The target was the endoribonuclease YbeY from Chloroflexota.

Target sequence: MTSIQQAVFATLEHEGVQPNTEVTVLLADDRQLSDLNQEFMGSKRATDVLSFPAGDPMPGVDHYLGDIAISIPRARYQAGEAGHSVSDELRLLAVHATLHLIGYDHATPEEERQMWSIQGIVISSLTGGMAENTIER

Starting minibinder sequence: SLEAILAQGFSPREREILRMLYEADPELAAAFAEAARDQEWHEERDARGRRVLFRIDPETGSMTLRYPVQN

Here is the predicted structure of the unmutated complex.
Amino acid sequence: MTSIQQAVFATLEHEGVQPNTEVTVLLADDRQLSDLNQEFMGSKRATDVLSFPAGDPMPGVDHYLGDIAISIPRARYQAGEAGHSVSDELRLLAVHATLHLIGYDHATPEEERQMWSIQGIVISSLTGGMAENTIER
Amino acid sequence: SLEAILAQGFSPREREILRMLYEADPELAAAFAEAARDQEWHEERDARGRRVLFRIDPETGSMTLRYPVQN
């Protein structure tokens, strides 16, 4: 199981999502994310990962949570800058993006603290209990 | 190796995606290539033994995940 799969599933498990919840992850590059960011967000923020929450599901339809897009080359660059593996960086990005799909945000200091705390718990579960206080996104 | 992965008969678009993945993480590229060949749902178990499903669309470079799996 890849680092991205591990991160998404661990986040879904931690948050107790309903059965048969689906997420799509686009493995992309910087140009694709730049294009998506401009088209849907109208800004140049979040060039490494984007989250696109789904609307309300139709009755009787599987629960589609939404889409995530990750720039793989950007993740490689950021992993090198942070001094950890690409797998570690991909886990961080995937957990963060999945929490956004679930409905977490960080618009306020309290929301940021909550989201960062949950992210830390999930990452620790993937790394065998090591604290991940080095994640600041 | 990347040559071994690409020898499996991928389209030009799929090769482009696989090269990008391999440059970042060879294990990711290998997993993508293996699961993309039949474009069907694959079943695995998470660290706690729960069933998970995933499928890869090699033409777009996307992975769809389903969890937890129930009837």

All structures and binding effects described here were inferred by computation rather than observed.

The first variant carried P68T. Binder Pro68, in a loop, lay against target Pro19 and formed a backbone hydrogen bond with Asn20. There was reason to expect weaker binding, so the starting sequence remained the working design. Thr68 only grazed target Asn20, and binder Gln70 lost its contacts, although Tyr67 and Val69 picked up similar ones. Proline's rigidity may have helped position this segment.

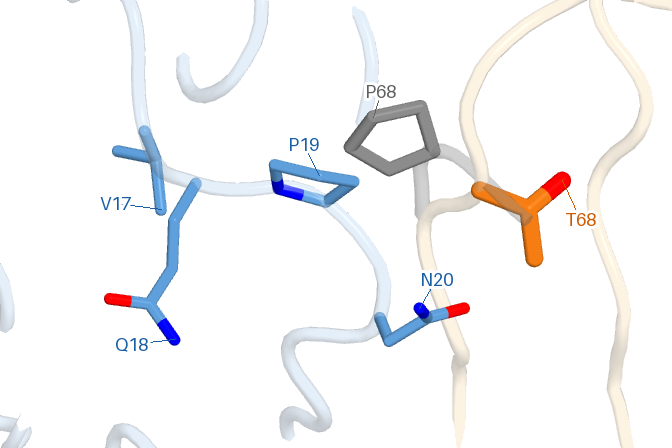
P68T near target Pro19 and Asn20, with the old side chain in gray, the new one in orange and target residues in blue. These views use one predicted model apiece and draw its polar contacts as dashes; the text follows the consensus of the predictions, so the two can differ.

Variant 2 combined F32I, D46L, R48T and L53A. Binder Phe32 touched target Leu27, Asp46 sat near the like-charged Glu13, Arg48 formed a salt bridge with that glutamate, and Leu53 grazed Phe9. Relative to the working design, the set was predicted to disfavor complex formation and was dropped. Leu46 reached target Met1 and Phe9, and Ile32 kept its contact. However, Thr48 replaced the salt bridge with a hydrogen bond, and binder Met20 lost much of its packing, losses that may have outweighed relief of the charge repulsion.

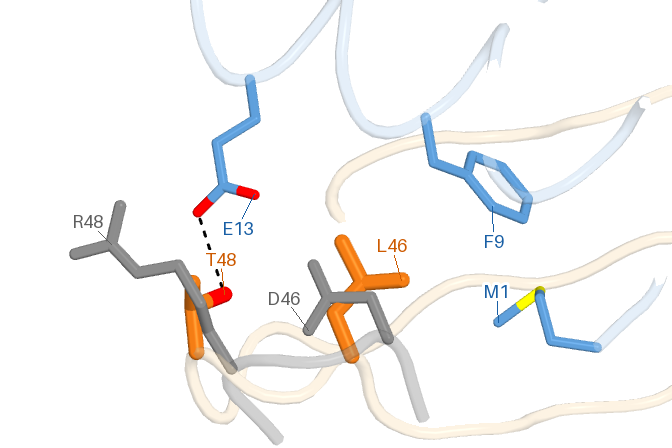
D46L and R48T with target Met1, Phe9 and Glu13.

Variant 3 carried A31H, F32H, L65R and V69N. Binder Leu65, in the third strand, rested on target Gln5, Val8 and Phe9 and paired its backbone with Val23. Phe32 met target Leu27, while Ala31 and Val69 were peripheral. Predicted binding fell sharply, and the variant was discarded. No reliable bound arrangement emerged. Burying arginine in a largely nonpolar site was a plausible cause, though it was not isolated.

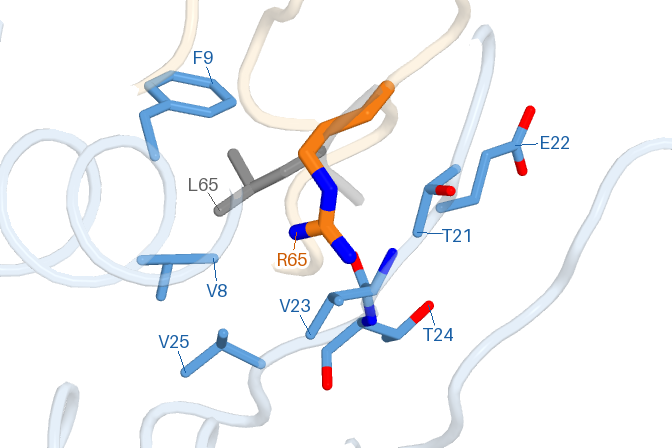
L65R overlaid on the earlier design's pose, near target Val8, Phe9 and Val23.

Variant 4 introduced S62G, L65Y, R66P and Y67F. Besides the Leu65 site, these involved binder Ser62, against target Leu26; Arg66, salt-bridged to Glu22; and Tyr67, against Phe9, Leu12 and Glu13. The changes seemed to hurt modelled binding greatly and were not kept. The binder adopted a different pose, with Pro66 on target Phe40 and no stable contact from Gly62 or Tyr65. Proline lacks a backbone amide hydrogen and glycine is flexible, so both may have undermined the pairing strand.

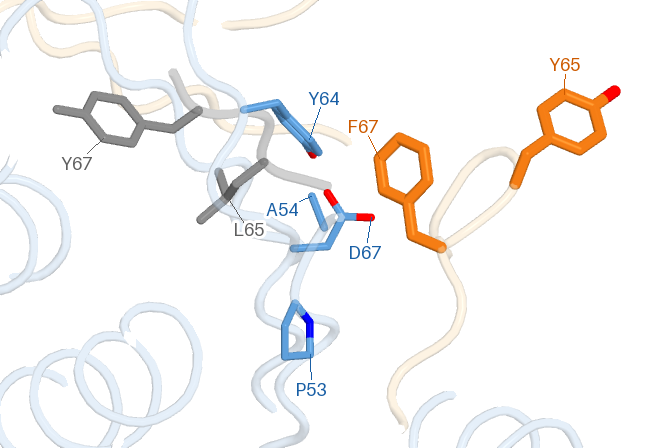
L65Y and Y67F with the old binder overlaid on the new pose, near target Pro53, Ala54 and Tyr64.

Variant 5 carried M20F, L21R, E44R and L53G. In the binder's second helix, Met20 covered target Ala28, Asp29, Ile72 and Pro73, and Leu21 touched Leu27 and Ile72. Binder Glu44 lay against target Met1, and Leu53 grazed Phe9. Binding was expected to weaken, and the set was dropped. Both Phe20 and Arg21 lost target Ile72, Arg44 found no steady partner, and the backbone bond from binder Gly61 to target Leu27 disappeared. The nonpolar patch probably accommodated the new side chains poorly.

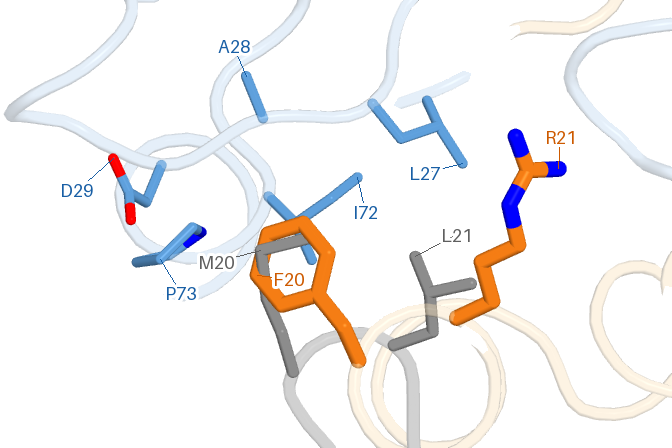
M20F and L21R with target Leu27, Ala28, Ile72 and Pro73.

Variant 6 combined L21I, R48K, R66A and Q70R. Binder Leu21 spanned target Leu27 and Ile72, Arg48 and Arg66 paired with Glu13 and Glu22 respectively, and Gln70 contacted Pro19 and Asn20. The combination appeared to disfavor the modelled complex and was set aside. Lys48 preserved its salt bridge and Arg70 formed one with target Asp62, but Ala66 gave up the bridge to Glu22 and Ile21 no longer reached Ile72. Either loss could have contributed.

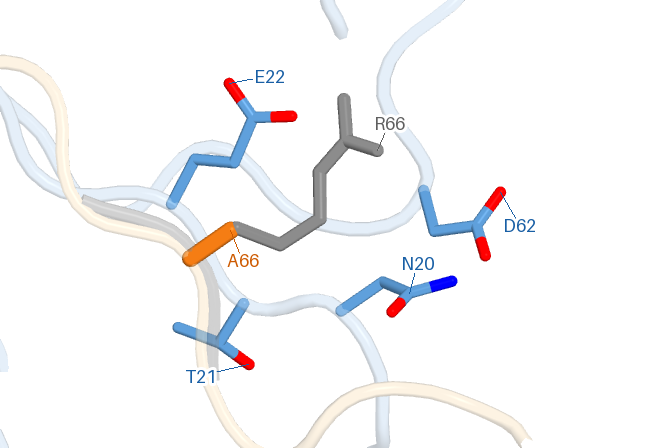
R66A with target Asn20, Thr21 and Glu22.

Variant 7 made the single substitution L21E, at the binder leucine contacting target Leu27 and Ile72. The prediction was a steep drop in binding, and leucine was retained. Glu21 held no stable contact, and binder Gly61 again lost its backbone bond to target Leu27. A carboxylate is costly to bury against hydrocarbon, which probably displaced this part of the binder.

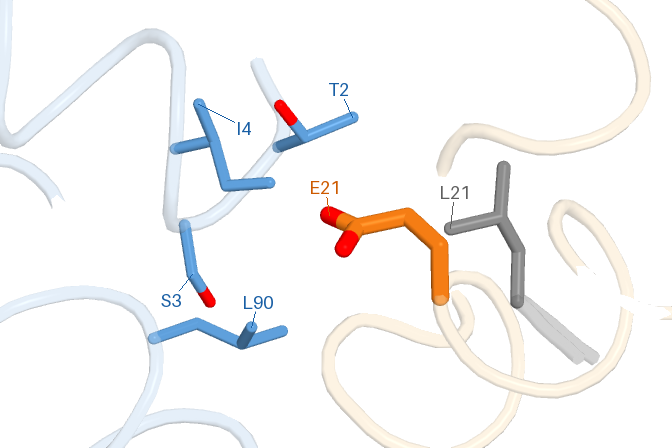
L21E with the old binder overlaid on the new pose, near target Thr2, Ile4 and Leu90.

Variant 8 carried V69F, at a binder loop residue that only brushed target Asn20. The change seemed to do essentially nothing to predicted binding and was not adopted. Phe69 remained just as peripheral, suggesting that the ring found no surface to cover.

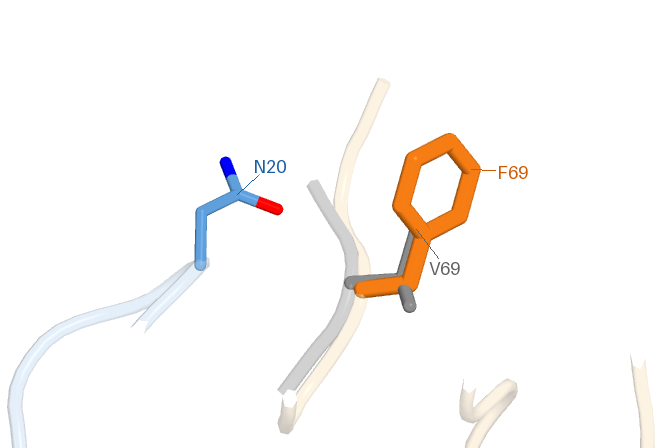
V69F beside target Asn20.

Variant 9 carried E23D. Binder Glu23, in the second helix, hydrogen-bonded through its backbone to target Arg76. Binding was expected to be neither stronger nor weaker, and glutamate stayed. Asp23 kept that bond and added a salt bridge to the same arginine. Such pairs often yield little when exposed to water, which may have applied here.

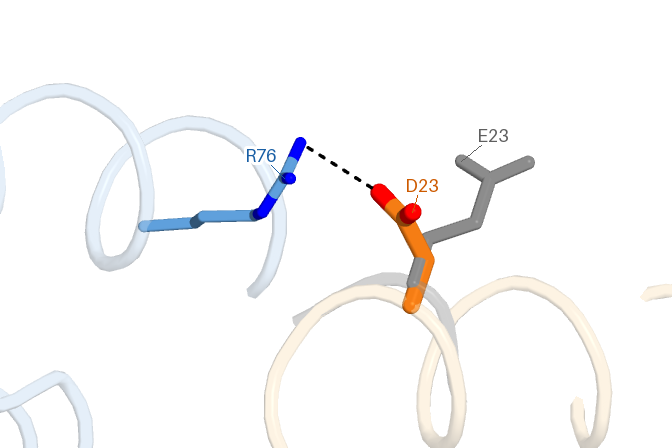
E23D beside target Arg76.

Variant 10 carried T60A, in the loop before the binder's third strand, where Thr60 lightly touched target Leu26. The substitution was predicted to favor complex formation, and this variant became the working design. Ala60 made the same marginal contact, so the contacts did not explain the gain. An effect on loop conformation was one possibility.

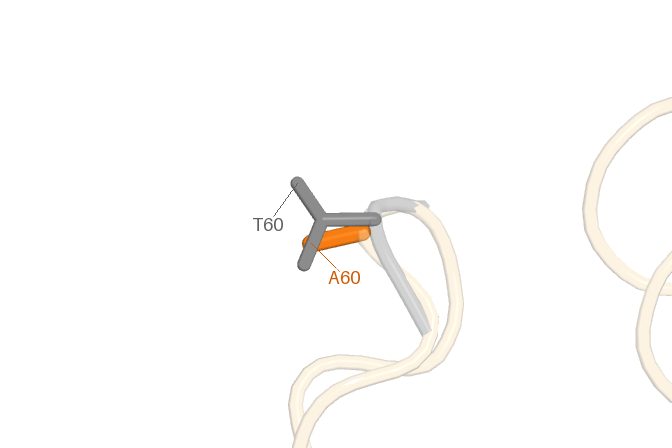
T60A, with no target residue close enough to be drawn.

Variant 11 combined V52F, G61W, Y67K and P68Q. Binder Val52 touched target Phe9, Gly61 paired with the Leu27 backbone, Tyr67 lay across Phe9, Leu12 and Glu13, and Pro68 met Pro19 and Asn20. Computed binding was far lower, and the set was discarded. Phe52 extended to target Met1 and Gln5, Lys67 formed a salt bridge with Glu13, and Trp61 kept the backbone bond. Gln68 made little contact, however, and binder Met20 and Ala24 lost packing. The added bulk may have shifted the second helix.

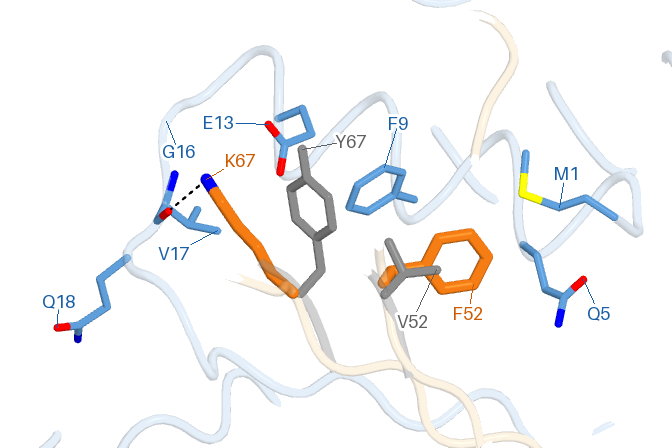
Y67K and V52F with target Met1, Gln5, Phe9 and Glu13.

Variant 12 carried A31L in the binder's third helix, where Ala31 grazed target Thr2. The change appeared to make no real difference to modelled binding and was not taken up. Leu31 rested more fully on target Thr2 and binder Trp41 reached target Glu22, while binder Asp25 lost its hydrogen bond to target Ser87. These changes may have offset one another.

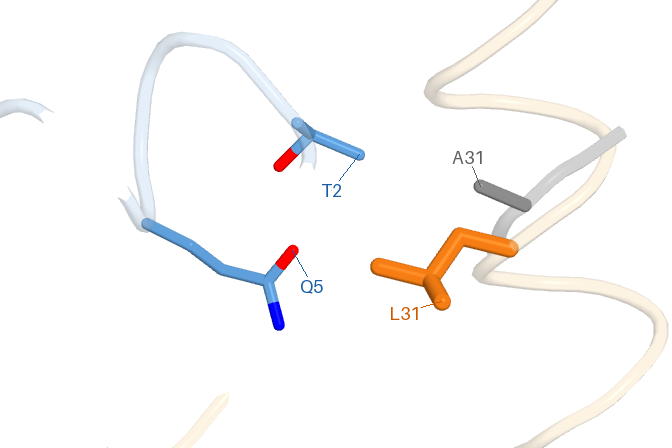
A31L with target Thr2 and Gln5.

Variant 13 carried A31E, E44T, R66E and Y67F. Binder Ala31 and Glu44 lay by target Thr2 and Met1, Arg66 paired with Glu22, and Tyr67 covered Phe9, Leu12 and Glu13. There was reason to expect weaker binding, and the working design was unchanged. Glu31 hydrogen-bonded to the backbone of target Met1, but Thr44 lost that residue, Phe67 lost Leu12 and Glu13, and Glu66 faced the like-charged Glu22. Turning attraction into repulsion was a likely contributor.

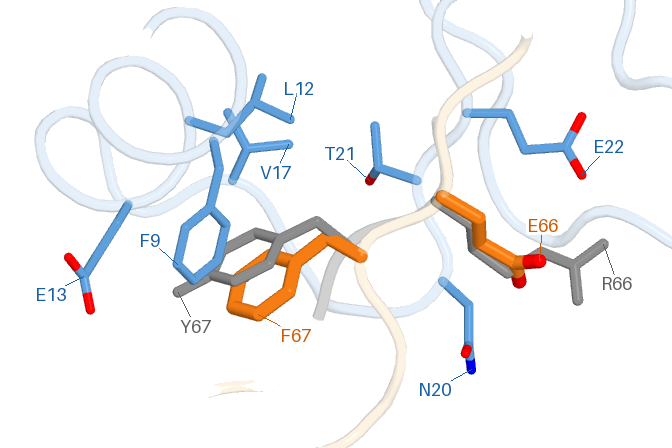
Y67F and R66E with target Phe9, Leu12, Glu13 and Glu22.

Variant 14 carried E44Q in the binder's first strand, where Glu44 lay against target Met1. Complex formation was predicted to be essentially unaffected, and the substitution was not adopted. Gln44 made the same contact, suggesting that the charge mattered little there.

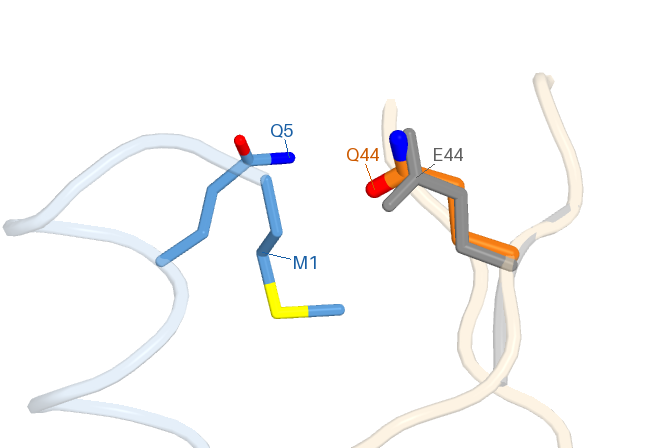
E44Q with target Met1 and Gln5.

Variant 15 carried L21F, again at the binder position facing target Leu27 and Ile72. Predicted binding dropped steeply, and leucine was kept. Phe21 touched both residues, so the contacts alone did not account for the result. Together with the other replacements here, it suggested that the site required leucine's shape as well as its nonpolar character.

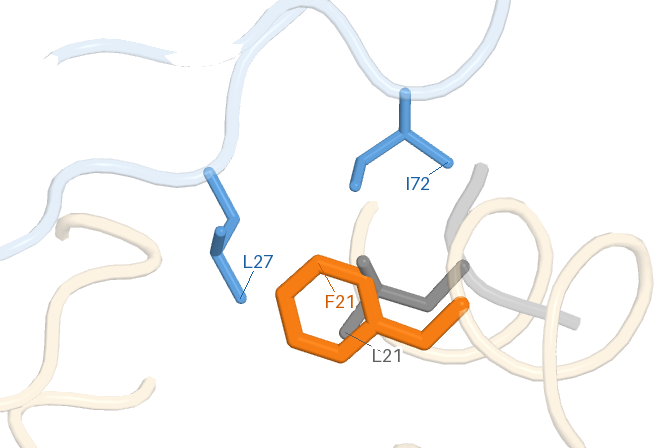
L21F with target Leu27 and Ile72.

Variant 16 combined A24V, R48D, M63L and Q70V. Binder Ala24 touched target Arg76, Arg48 paired with Glu13, Met63 met Gln5 and the Val25 backbone, and Gln70 contacted Pro19 and Asn20. The set seemed to hurt computed binding severely and was dropped. Leu63 and Val70 preserved their contacts, but Asp48 lost the salt bridge. Val24 additionally reached target Ile72 and Val86, while binder Met20 and Asp25 lost contacts. The charge reversal and crowding at the helix were both plausible causes.

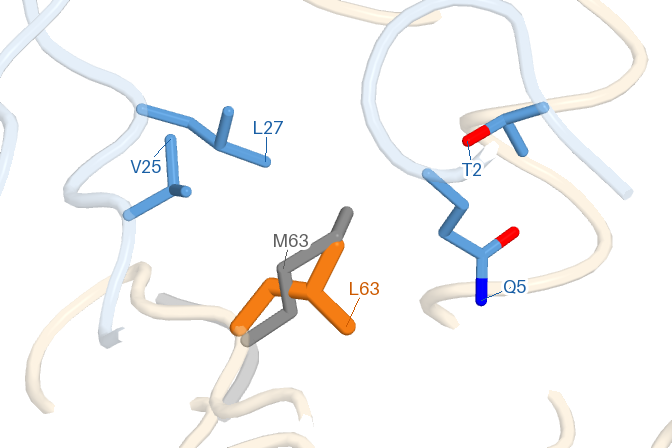
M63L with target Gln5, Val25 and Leu27.

Variant 17 carried A31L, E44Q, L53E and Y67R. Binder Ala31 and Leu53 grazed target Thr2 and Phe9, and Glu44 touched Met1. Tyr67 covered target Phe9, Leu12 and Glu13 and bonded to the Thr21 backbone. Binding was expected to strengthen, and this variant became the working design. Arg67 preserved the packing, hydrogen-bonded to the backbone of target Leu12 and Val17, and paired its own backbone with Asn20, although binder Pro68 lost its contacts. Leu31 rested on target Thr2, Gln44 added a hydrogen bond to Gln5, and Glu53 stayed peripheral. Arginine's long stem and hydrogen-donating tip plausibly suited the end of the target helix. A31L and E44Q had each been neutral alone, but neither Y67R nor L53E was isolated, so the gain could be assigned only to the set.

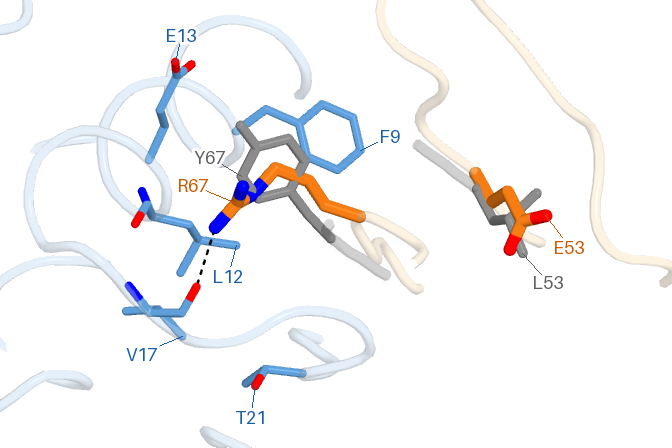
Y67R and L53E with target Phe9, Leu12, Glu13 and Val17.

Variant 18 combined A24V, E53F, R67Y and V69A. Binder Ala24 touched target Arg76, Glu53 grazed Phe9, Arg67 bonded to the backbone of Leu12 and Val17, and Val69 now lay on Pro19. Relative to the working design, the set was predicted to disfavor the complex strongly and was discarded. Tyr67 kept the packing but lacked arginine's side-chain hydrogen bonds, Ala69 only brushed target Pro19, and Phe53 gained nothing. Val24 again reached target Ile72 and Val86, so crowding may have contributed alongside the lost bonds.

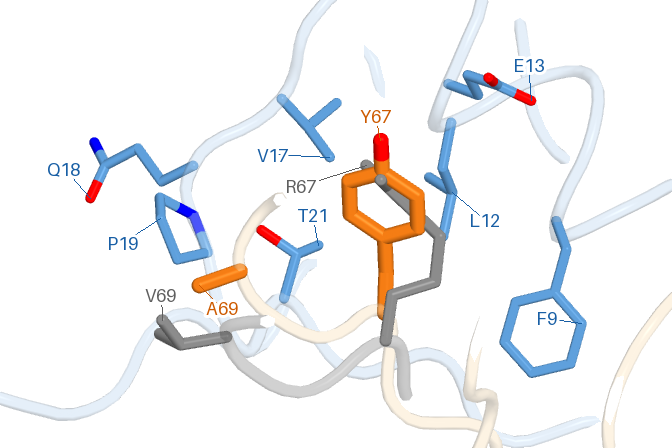
R67Y and V69A with target Leu12, Val17 and Pro19.

Variant 19 carried M63L alone. Binder Met63 lay against target Ile4 and Gln5 and paired with the Val25 backbone. Predicted binding was about level, and methionine stayed. Leu63 kept the backbone bond but lost the side-chain packing, and binder Gln44 lost target Met1. Strand pairing apparently mattered more than that packing, making M63L an unlikely sole cause of the decline in variant 16.

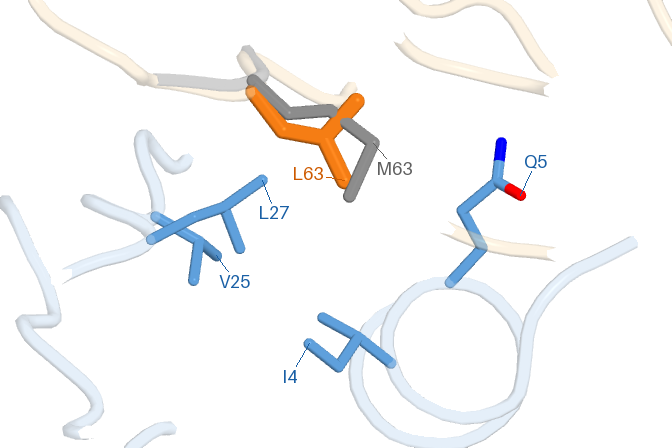
M63L with target Ile4, Gln5 and Val25.

The best design overall was variant 17, carrying A31L, E44Q, L53E, T60A and Y67R. It was predicted to bind far better than the starting sequence, with a confidently modelled interface.

Final sequence: SLEAILAQGFSPREREILRMLYEADPELAALFAEAARDQEWHEQRDARGRRVEFRIDPEAGSMTLRRPVQN

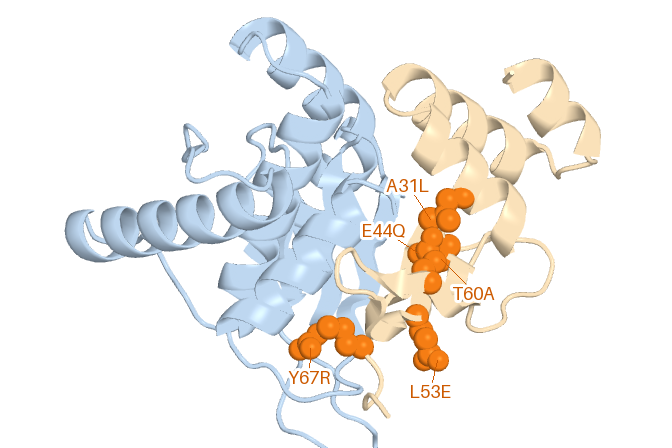
The final complex, with the target in pale blue, the binder in pale orange and side chains differing from the start as orange spheres.

The predictions favored a binder strand whose Gly61, Met63 and Leu65 paired with the backbone of target Leu27, Val25 and Val23, with Leu65 also covering Val8 and Phe9. Beside it, the target patch around Leu27, Ile72 and Pro73 was best served by binder Leu21 and Met20, with a small alanine at 24. Positive side chains at binder positions 48, 50 and 66 complemented target Glu13 and Glu22. Alanine was preferred to threonine at 60, and the best combination placed arginine at 67, within reach of the backbone of target Leu12 and Val17.

The clearest changes to avoid were a carboxylate or an aromatic ring at binder position 21. On the weaker evidence of combined substitutions, the predictions also disfavored acidic residues at 48 or 66, valine at 24, and proline or large polar replacements for Leu65 in the pairing strand. Extra bulk or an added salt bridge at the rim, as at binder positions 31, 69 and 23, brought no predicted benefit on its own.